# Side-chain substitutions in a minibinder against a BLUF domain protein

The target is a BLUF domain-containing protein from Alteromonas, and the sequence used here may represent just one domain of it. The binding site combines a helical face, a short stretch of strand and the neighbouring loops.

Target sequence: MFRLIYVSDVNQDLLDSDALASLLTKARKNNAELDLTGMLLCDYVNFFQVLEGDEQQVRKLFDVIKRDQRHTNVVIVAEESCSDRLFGQWRMGFSSLENVDKQDLSRLNAEEAKALAATYANFHEKS

Starting binder, 64 residues: SEEEEYRQELIDKVIIAFGMYAKKKGLLNSKYVRIFFSKLKFYAKIMSIEELEELLKIIKKMLN

The two are predicted to dock like this:
């Protein structure tokens, strides 16, 4: 099992509630097809996303994600082999960071990113 | 089904639109807003499509 975490800059010109909801709908379909799970966090300046599953499928999906116009400056902040999914009940969960103090998502290192992902996995919120 | 997908998309829109409103007001980390988010997420799952559409209109009006 493989986990990839990336951060990106939201494209402010393209993002409203309809655009982000459409992104989540597409993400859930893609994840169901590829047997992936994950979580998307958004503070409306940055995206922070966790993808989990087979490494080849995660990397294939990430290549598609990098080309999505709804964000820019896509940077992988952590990659790891894992025995278990953090988000195994979620094709793609969503949170607007309502449970975490404002962090500069663009400056996270790998250990900080993994800790943030674990924090949101422990909230047990259903999408 | 396409109806269930549409319904889930409406739920996402409601949650995201409220998040945008809370962010605009500087309230995203408020304890009371966090409690309201939890209740909103729960009740949105049992609202009808028509109720979700009306709620979304209200929240979008608050954003403007």
């Amino acid at each position: 099992m493989f986990r990839l975490i990336y951060v990106s800059d939201v494209n402010q010109d393209l993002l409203d509630s309809d655009a982000l909801a459409s992104l989540l709908t597409k993400a859930r379909k893609n994840n169901a097809e590829l047997d992936l799970t994950g979580m998307l966090l958004c503070d409306y300046v940055n995206f922070f996303q966790v993808l989990e599953g087979d490494e080849q499928q995660v990397r294939k999906l990430f290549d598609v994600i990098k080309r999505d116009q709804r964000h820019t400056n896509v940077v992988i902040v952590a990659e790891e082999s894992c025995s278990d999914r953090l988000f195994g009940q979620w094709r793609m969960g969503f949170s607007s960071l309502e449970n975490v103090d404002k962090q500069d998502l663009s400056r996270l290192n790998a250990e900080e990113a993994k800790a943030l992902a674990a924090t949101y996995a422990n909230f047990h919120e259903k999408s | 089904s396409e109806e269930e997908e549409y319904r889930q998309e409406l739920i996402d829109k409601v949650i995201i639109a409220f998040g945008m409103y809370a962010k605009k007001k500087g309230l995203l980390n408020s304890k009371y807003v966090r409690i309201f988010f939890s209740k909103l997420k729960f009740y949105a799952k049992i609202m009808s499509i028509e109720e979700l559409e009306e709620l979304l209109k209200i929240i979008k009006k608050m954003l403007n």

All structures and binding changes described here are computational predictions, not experimental observations.

The binder's first helix lies against the target's helical face, while its second helix reaches the loop around target E98. Each mutant carries one substitution in the best design so far, called the reference, which is initially the starting binder. Substitutions always refer to the binder.

## 1. K31E

When K31E is assessed, the mutant is predicted to perform about like the reference. Position 31 lies in the second helix, where neither lysine nor glutamate makes a lasting contact with the target. The lack of a partner probably explains why reversing the charge matters so little. The reference keeps K31.

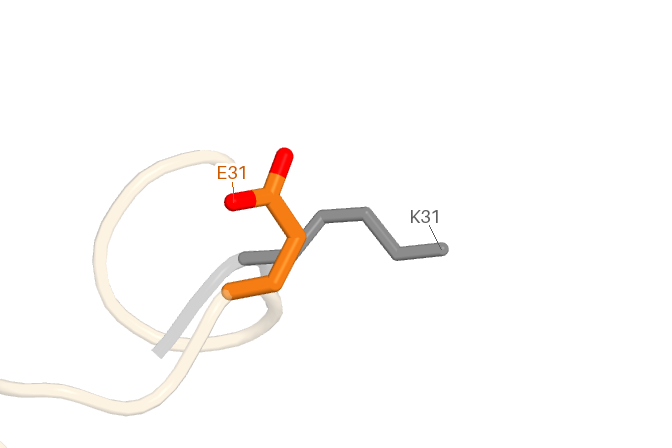
The K31E site, with no target residue near enough to draw; close-ups show the old side chain in gray, the new one in orange and target residues in blue. These views use one predicted model apiece and draw its polar contacts as dashes; the text counts only contacts that most of the models share.

## 2. I16P

As a variant of the reference, I16P is predicted to be a far weaker binder. In the first helix, I16 packs against target S17, L20, A21 and F94, and its backbone hydrogen-bonds to target Y44. The mutant cannot be placed reliably on the target. Proline probably both removes much of this packing and distorts the helix, since it has no amide hydrogen to donate. I16 stays.

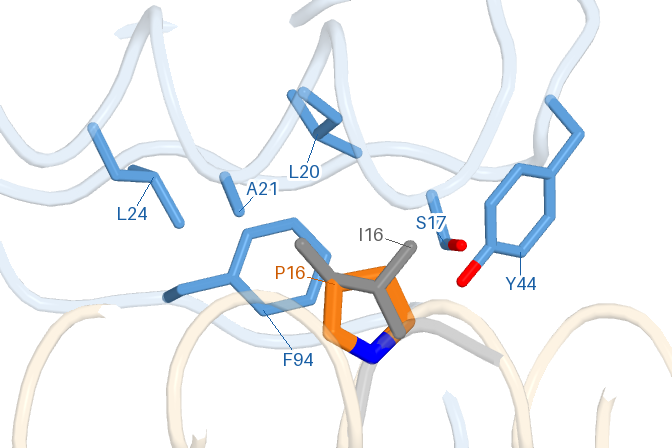
I16P laid onto the reference pose, among target S17, L20, A21, L24, Y44 and F94.

## 3. I15V

I15V seems to leave predicted affinity essentially intact. In the first helix, I15 only grazes target F94, whereas valine packs against it. Both side chains are nonpolar and β-branched, so the exchange is conservative, and the added contact brings no clear benefit. The reference is unchanged.

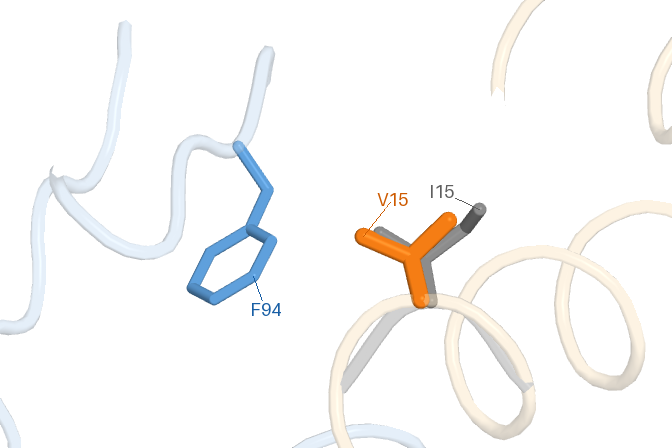
I15V beside target F94.

## 4. D12M

For D12M, the model predicts severely impaired binding. Binder D12, in the first helix, rests against target A21 and L24 and forms a salt bridge with target R28. Methionine could suit the two nonpolar neighbours, but it cannot pair with arginine, and no dependable pose emerges. The loss of charge is a likely cause, and D12 is retained.

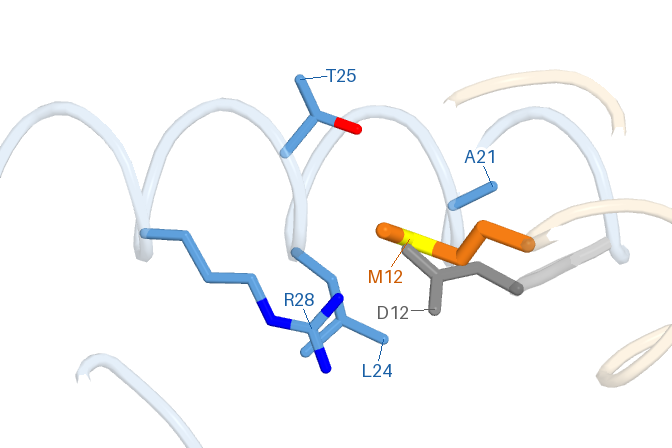
D12M with target A21, L24, T25 and R28.

## 5. E9K

Predicted binding after E9K is worse than that of the reference. Binder E9 packs against target A21 from the first helix, and the position of the lysine mutant on the target is uncertain. Target R28 and K29 make this helix locally positive, which may favor an acidic residue, although E9 has no salt bridge to either. The glutamate stays.

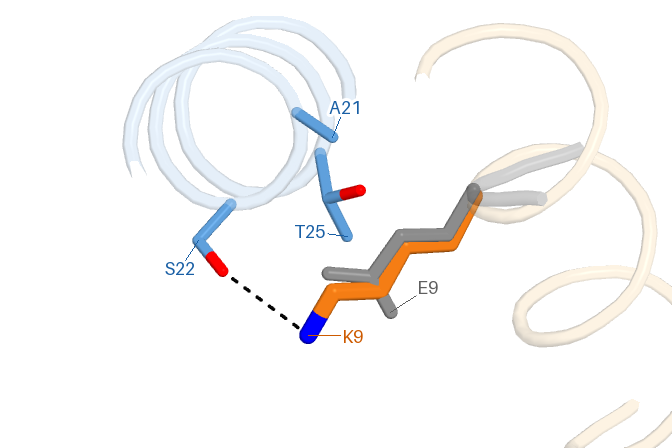
E9K near target A21, S22 and T25.

## 6. K60V

With K60V, predicted affinity for the target worsens. K60 reaches from the binder's third helix to form a salt bridge with target D18. Valine is short and uncharged, so it cannot replace this link, and the mutant has no well-defined binding mode. The result suggests that the ion pair is useful, and K60 is kept.

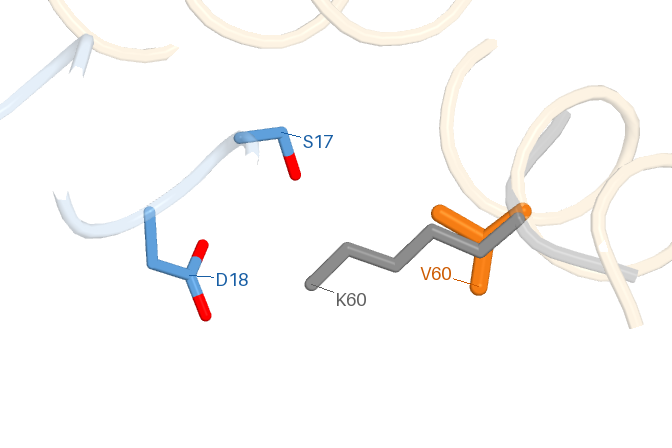
K60V near target S17 and D18.

## 7. I15K

On assessment, I15K underperforms the reference in predicted binding. The isoleucine makes only glancing contact with target F94, yet replacing it with lysine leaves the pose unresolved. Since valine is tolerated here, the position may need nonpolar character more than any particular contact. The substitution is discarded.

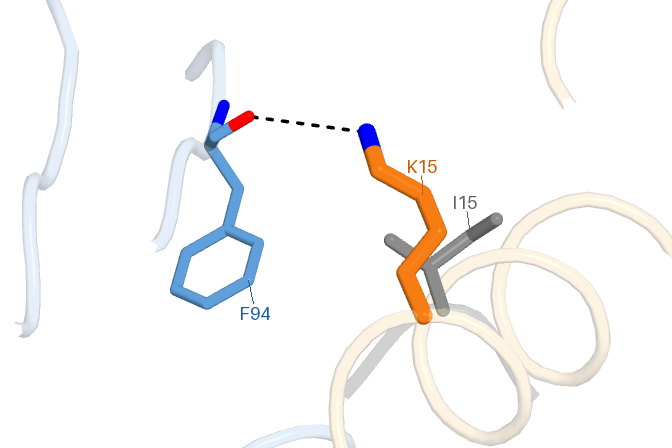
I15K next to target F94.

## 8. E9L

The E9L variant is computed to be a weaker binder than the reference. Leucine might seem a natural partner for target A21, on which E9 packs, but the model finds no convincing placement for the mutant. Both a positive and a neutral replacement do worse, which points to a role for the negative charge that the packing contact alone does not reveal. E9 remains.

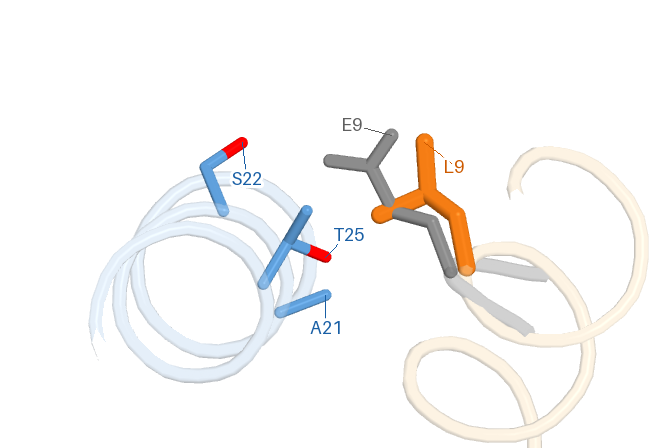
E9L facing target A21, S22 and T25.

## 9. M20L

M20L appears to enhance predicted affinity greatly. In the first helix, M20 packs against target D16, S17 and Y44. Leucine keeps D16 and Y44, gives up S17 and adds target L15, while binder K23 gains a hydrogen bond to target Q12.

Leucine is branched and less flexible than methionine, and it may fit more snugly between the target's leucine and tyrosine. The new hydrogen bond may also contribute. This mutant becomes the reference.

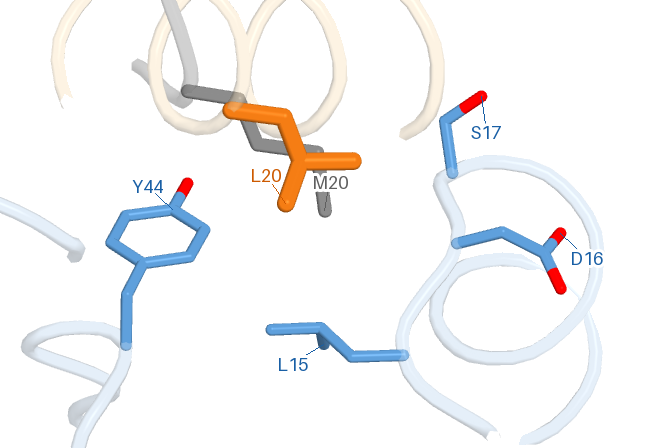
M20L among target L15, D16, S17 and Y44.

## 10. F37Y

For F37Y, the model indicates improved binding. In the current reference, F37 in the second helix packs against target L97. Tyrosine preserves that contact, also packs against target E98 and hydrogen-bonds to target S96. Elsewhere, binder L20 picks up a contact with target S17.

The added hydroxyl plausibly suits a loop that mixes polar and nonpolar groups, supplying a hydrogen bond without sacrificing the ring. F37Y joins M20L in the reference.

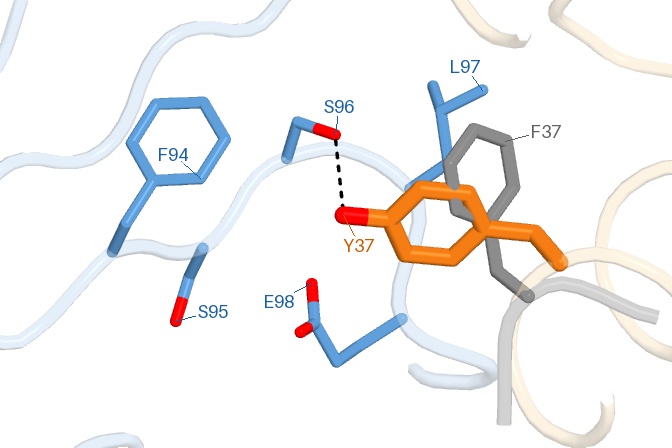
F37Y alongside target F94, S95, S96, L97 and E98.

## 11. D12L

After D12L, modelled binding is far worse than that of the reference. The aspartate still contacts target A21 and L24 and pairs with target R28, whereas the leucine mutant yields no trustworthy pose. Leucine and methionine differ in shape but share the absence of a charge, which strengthens the inference that the salt bridge matters. D12 stays.

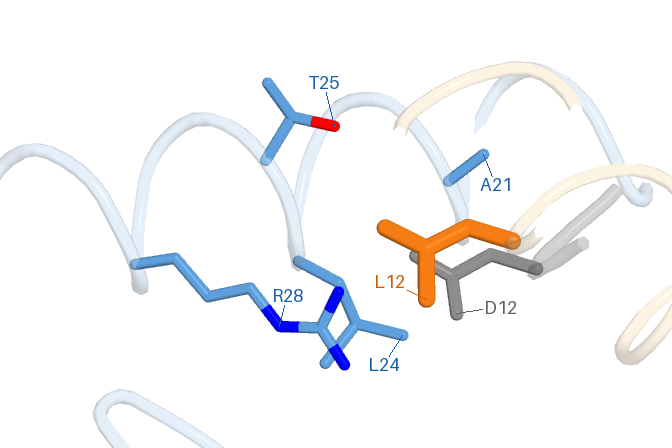
D12L beside target A21, L24, T25 and R28.

## 12. K23S

With K23S, computed affinity falls. Binder K23, in the first helix, hydrogen-bonds to target Q12 and packs against target Y44. Serine keeps the Y44 contact but loses the bond, probably because it is too short to reach. Binder Y37 gains a hydrogen bond to the backbone of target S96, which evidently does not compensate. The reference keeps K23.

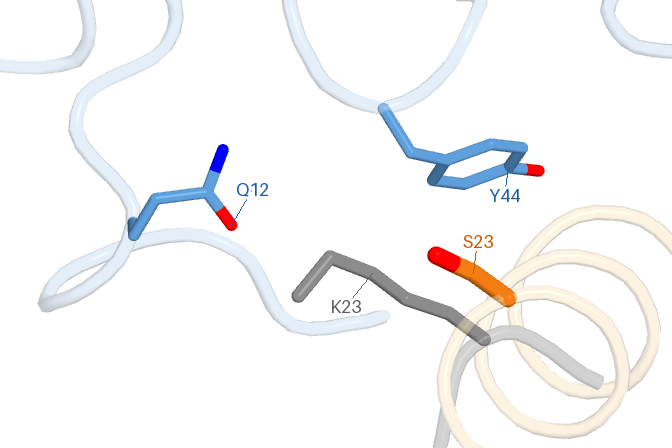
K23S with target Q12 and Y44.

## 13. K23L

Assessed in the same position, K23L is predicted to underperform the reference. Leucine cannot hydrogen-bond to target Q12 through its side chain and only brushes target Y44, although binder K45 gains a hydrogen bond to target S127. Both replacements of K23 lose the link to Q12, suggesting that the position needs length together with a polar tip. Lysine is again retained.

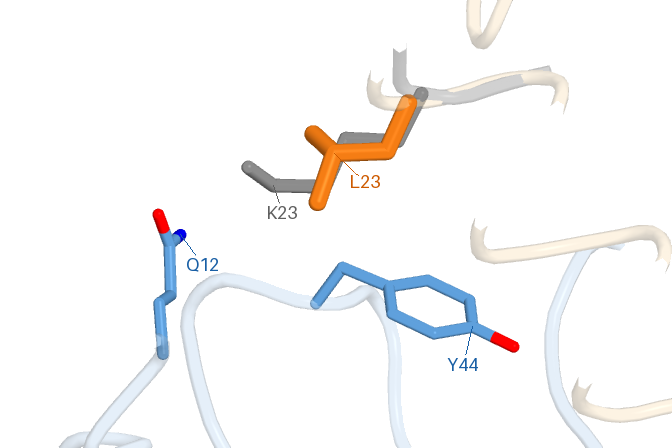
K23L near target Q12 and Y44.

## 14. L20V

As a variant of the reference, L20V is expected to bind much more weakly. Binder L20 packs against target L15, D16, S17 and Y44, but valine keeps only L15 and Y44. A new hydrogen bond from binder Y37 to the backbone of target S96 does not offset the change.

Touching target L15 is therefore not sufficient. Valine probably underfills the space that leucine occupies, and its β-branch is less favorable in a helix. Leucine stays.

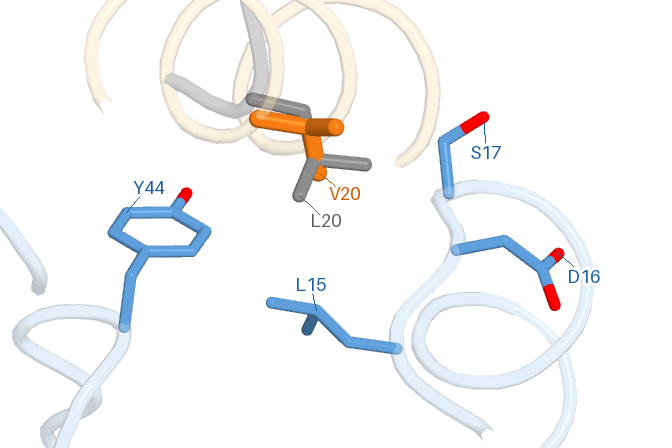
L20V among target L15, D16, S17 and Y44.

## 15. Q8D

Q8D seems to diminish predicted affinity. In the first helix, Q8 packs against target R28, whereas aspartate makes no persistent contact with the target. An acid near arginine looks attractive, but this shorter side chain apparently cannot reach it, and aspartate is also a poorer helix former. Q8 is kept.

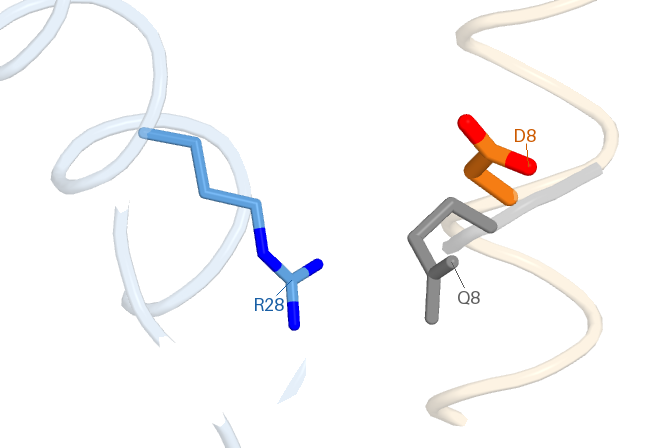
Q8D near target R28.

## 16. I15L

For I15L, the model predicts better binding. In the current reference, I15 packs against target F94. Leucine loses that contact and only skims target Y44, but binder F18 now packs against target L97, and binder R34 hydrogen-bonds to the backbone of target E98.

The leucine's own contacts do not explain the gain. Moving the branch away from the backbone may let the binder settle differently against the target loop. I15L is carried forward with M20L and F37Y.

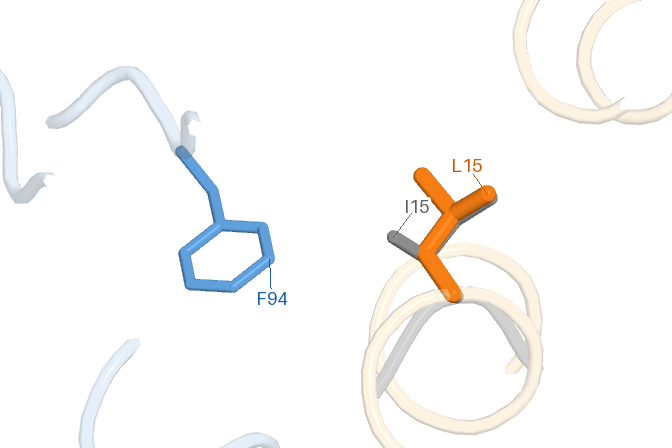
I15L shown with target F94.

## 17. L15K

Predicted binding after L15K is far worse than that of the reference. Lysine packs against target F94, where leucine merely brushes target Y44. However, binder L28 loses its packing on target L97, and binder K41 loses a hydrogen bond to the backbone of target F94.

Across the variants at position 15, contact with F94 does not track the outcome. A charge here more likely disturbs how the neighbouring binder residues meet the target. Leucine is retained.

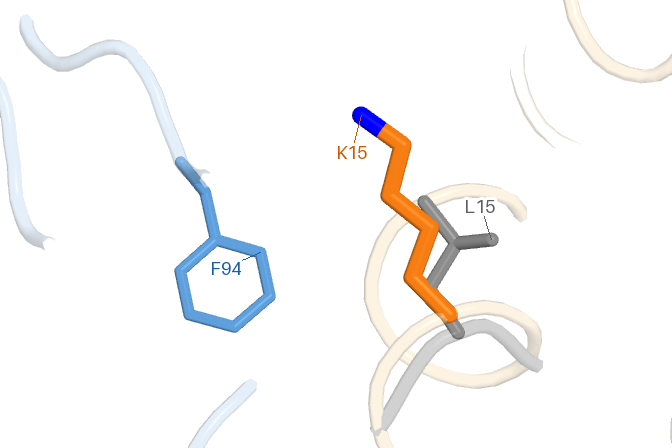
L15K beside target F94.

## The resulting design

The best design is mutant 16, which combines I15L, M20L and F37Y. It is predicted to bind far better than the starting binder, and its interface is modelled with confidence.

Final sequence: SEEEEYRQELIDKVLIAFGLYAKKKGLLNSKYVRIFYSKLKFYAKIMSIEELEELLKIIKKMLN

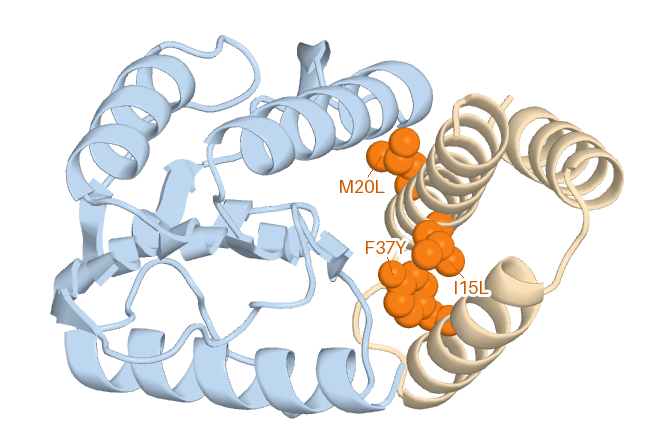
The final complex, with the target in pale blue, the binder in pale orange and the side chains that differ from the start as orange spheres.

## What the target wants from a binder

The predictions favor a nonpolar centre on the binder's first helix. I16 covers target S17, L20, A21 and F94, while leucine at binder position 20 fits against target L15, D16 and Y44 better than methionine or valine. Leucine is also preferred at binder position 15, apparently for indirect reasons.

Around this centre, the predictions favor matched polar groups. Binder D12 pairs with target R28, binder K60 with target D18, and binder K23 hydrogen-bonds to target Q12. At binder position 37, tyrosine offers a ring for target L97 and a hydroxyl for target S96. Binder Q8 and E9 are also worth keeping. Further salt bridges join binder E5, K13 and K41 to target K29, D18 and E98, respectively, although no substitution tests them.

The changes to avoid, according to the model, are proline at binder position 16, lysine at 15, shorter side chains at 8 and 20, and the loss of the native charge at 9, 12, 23 or 60.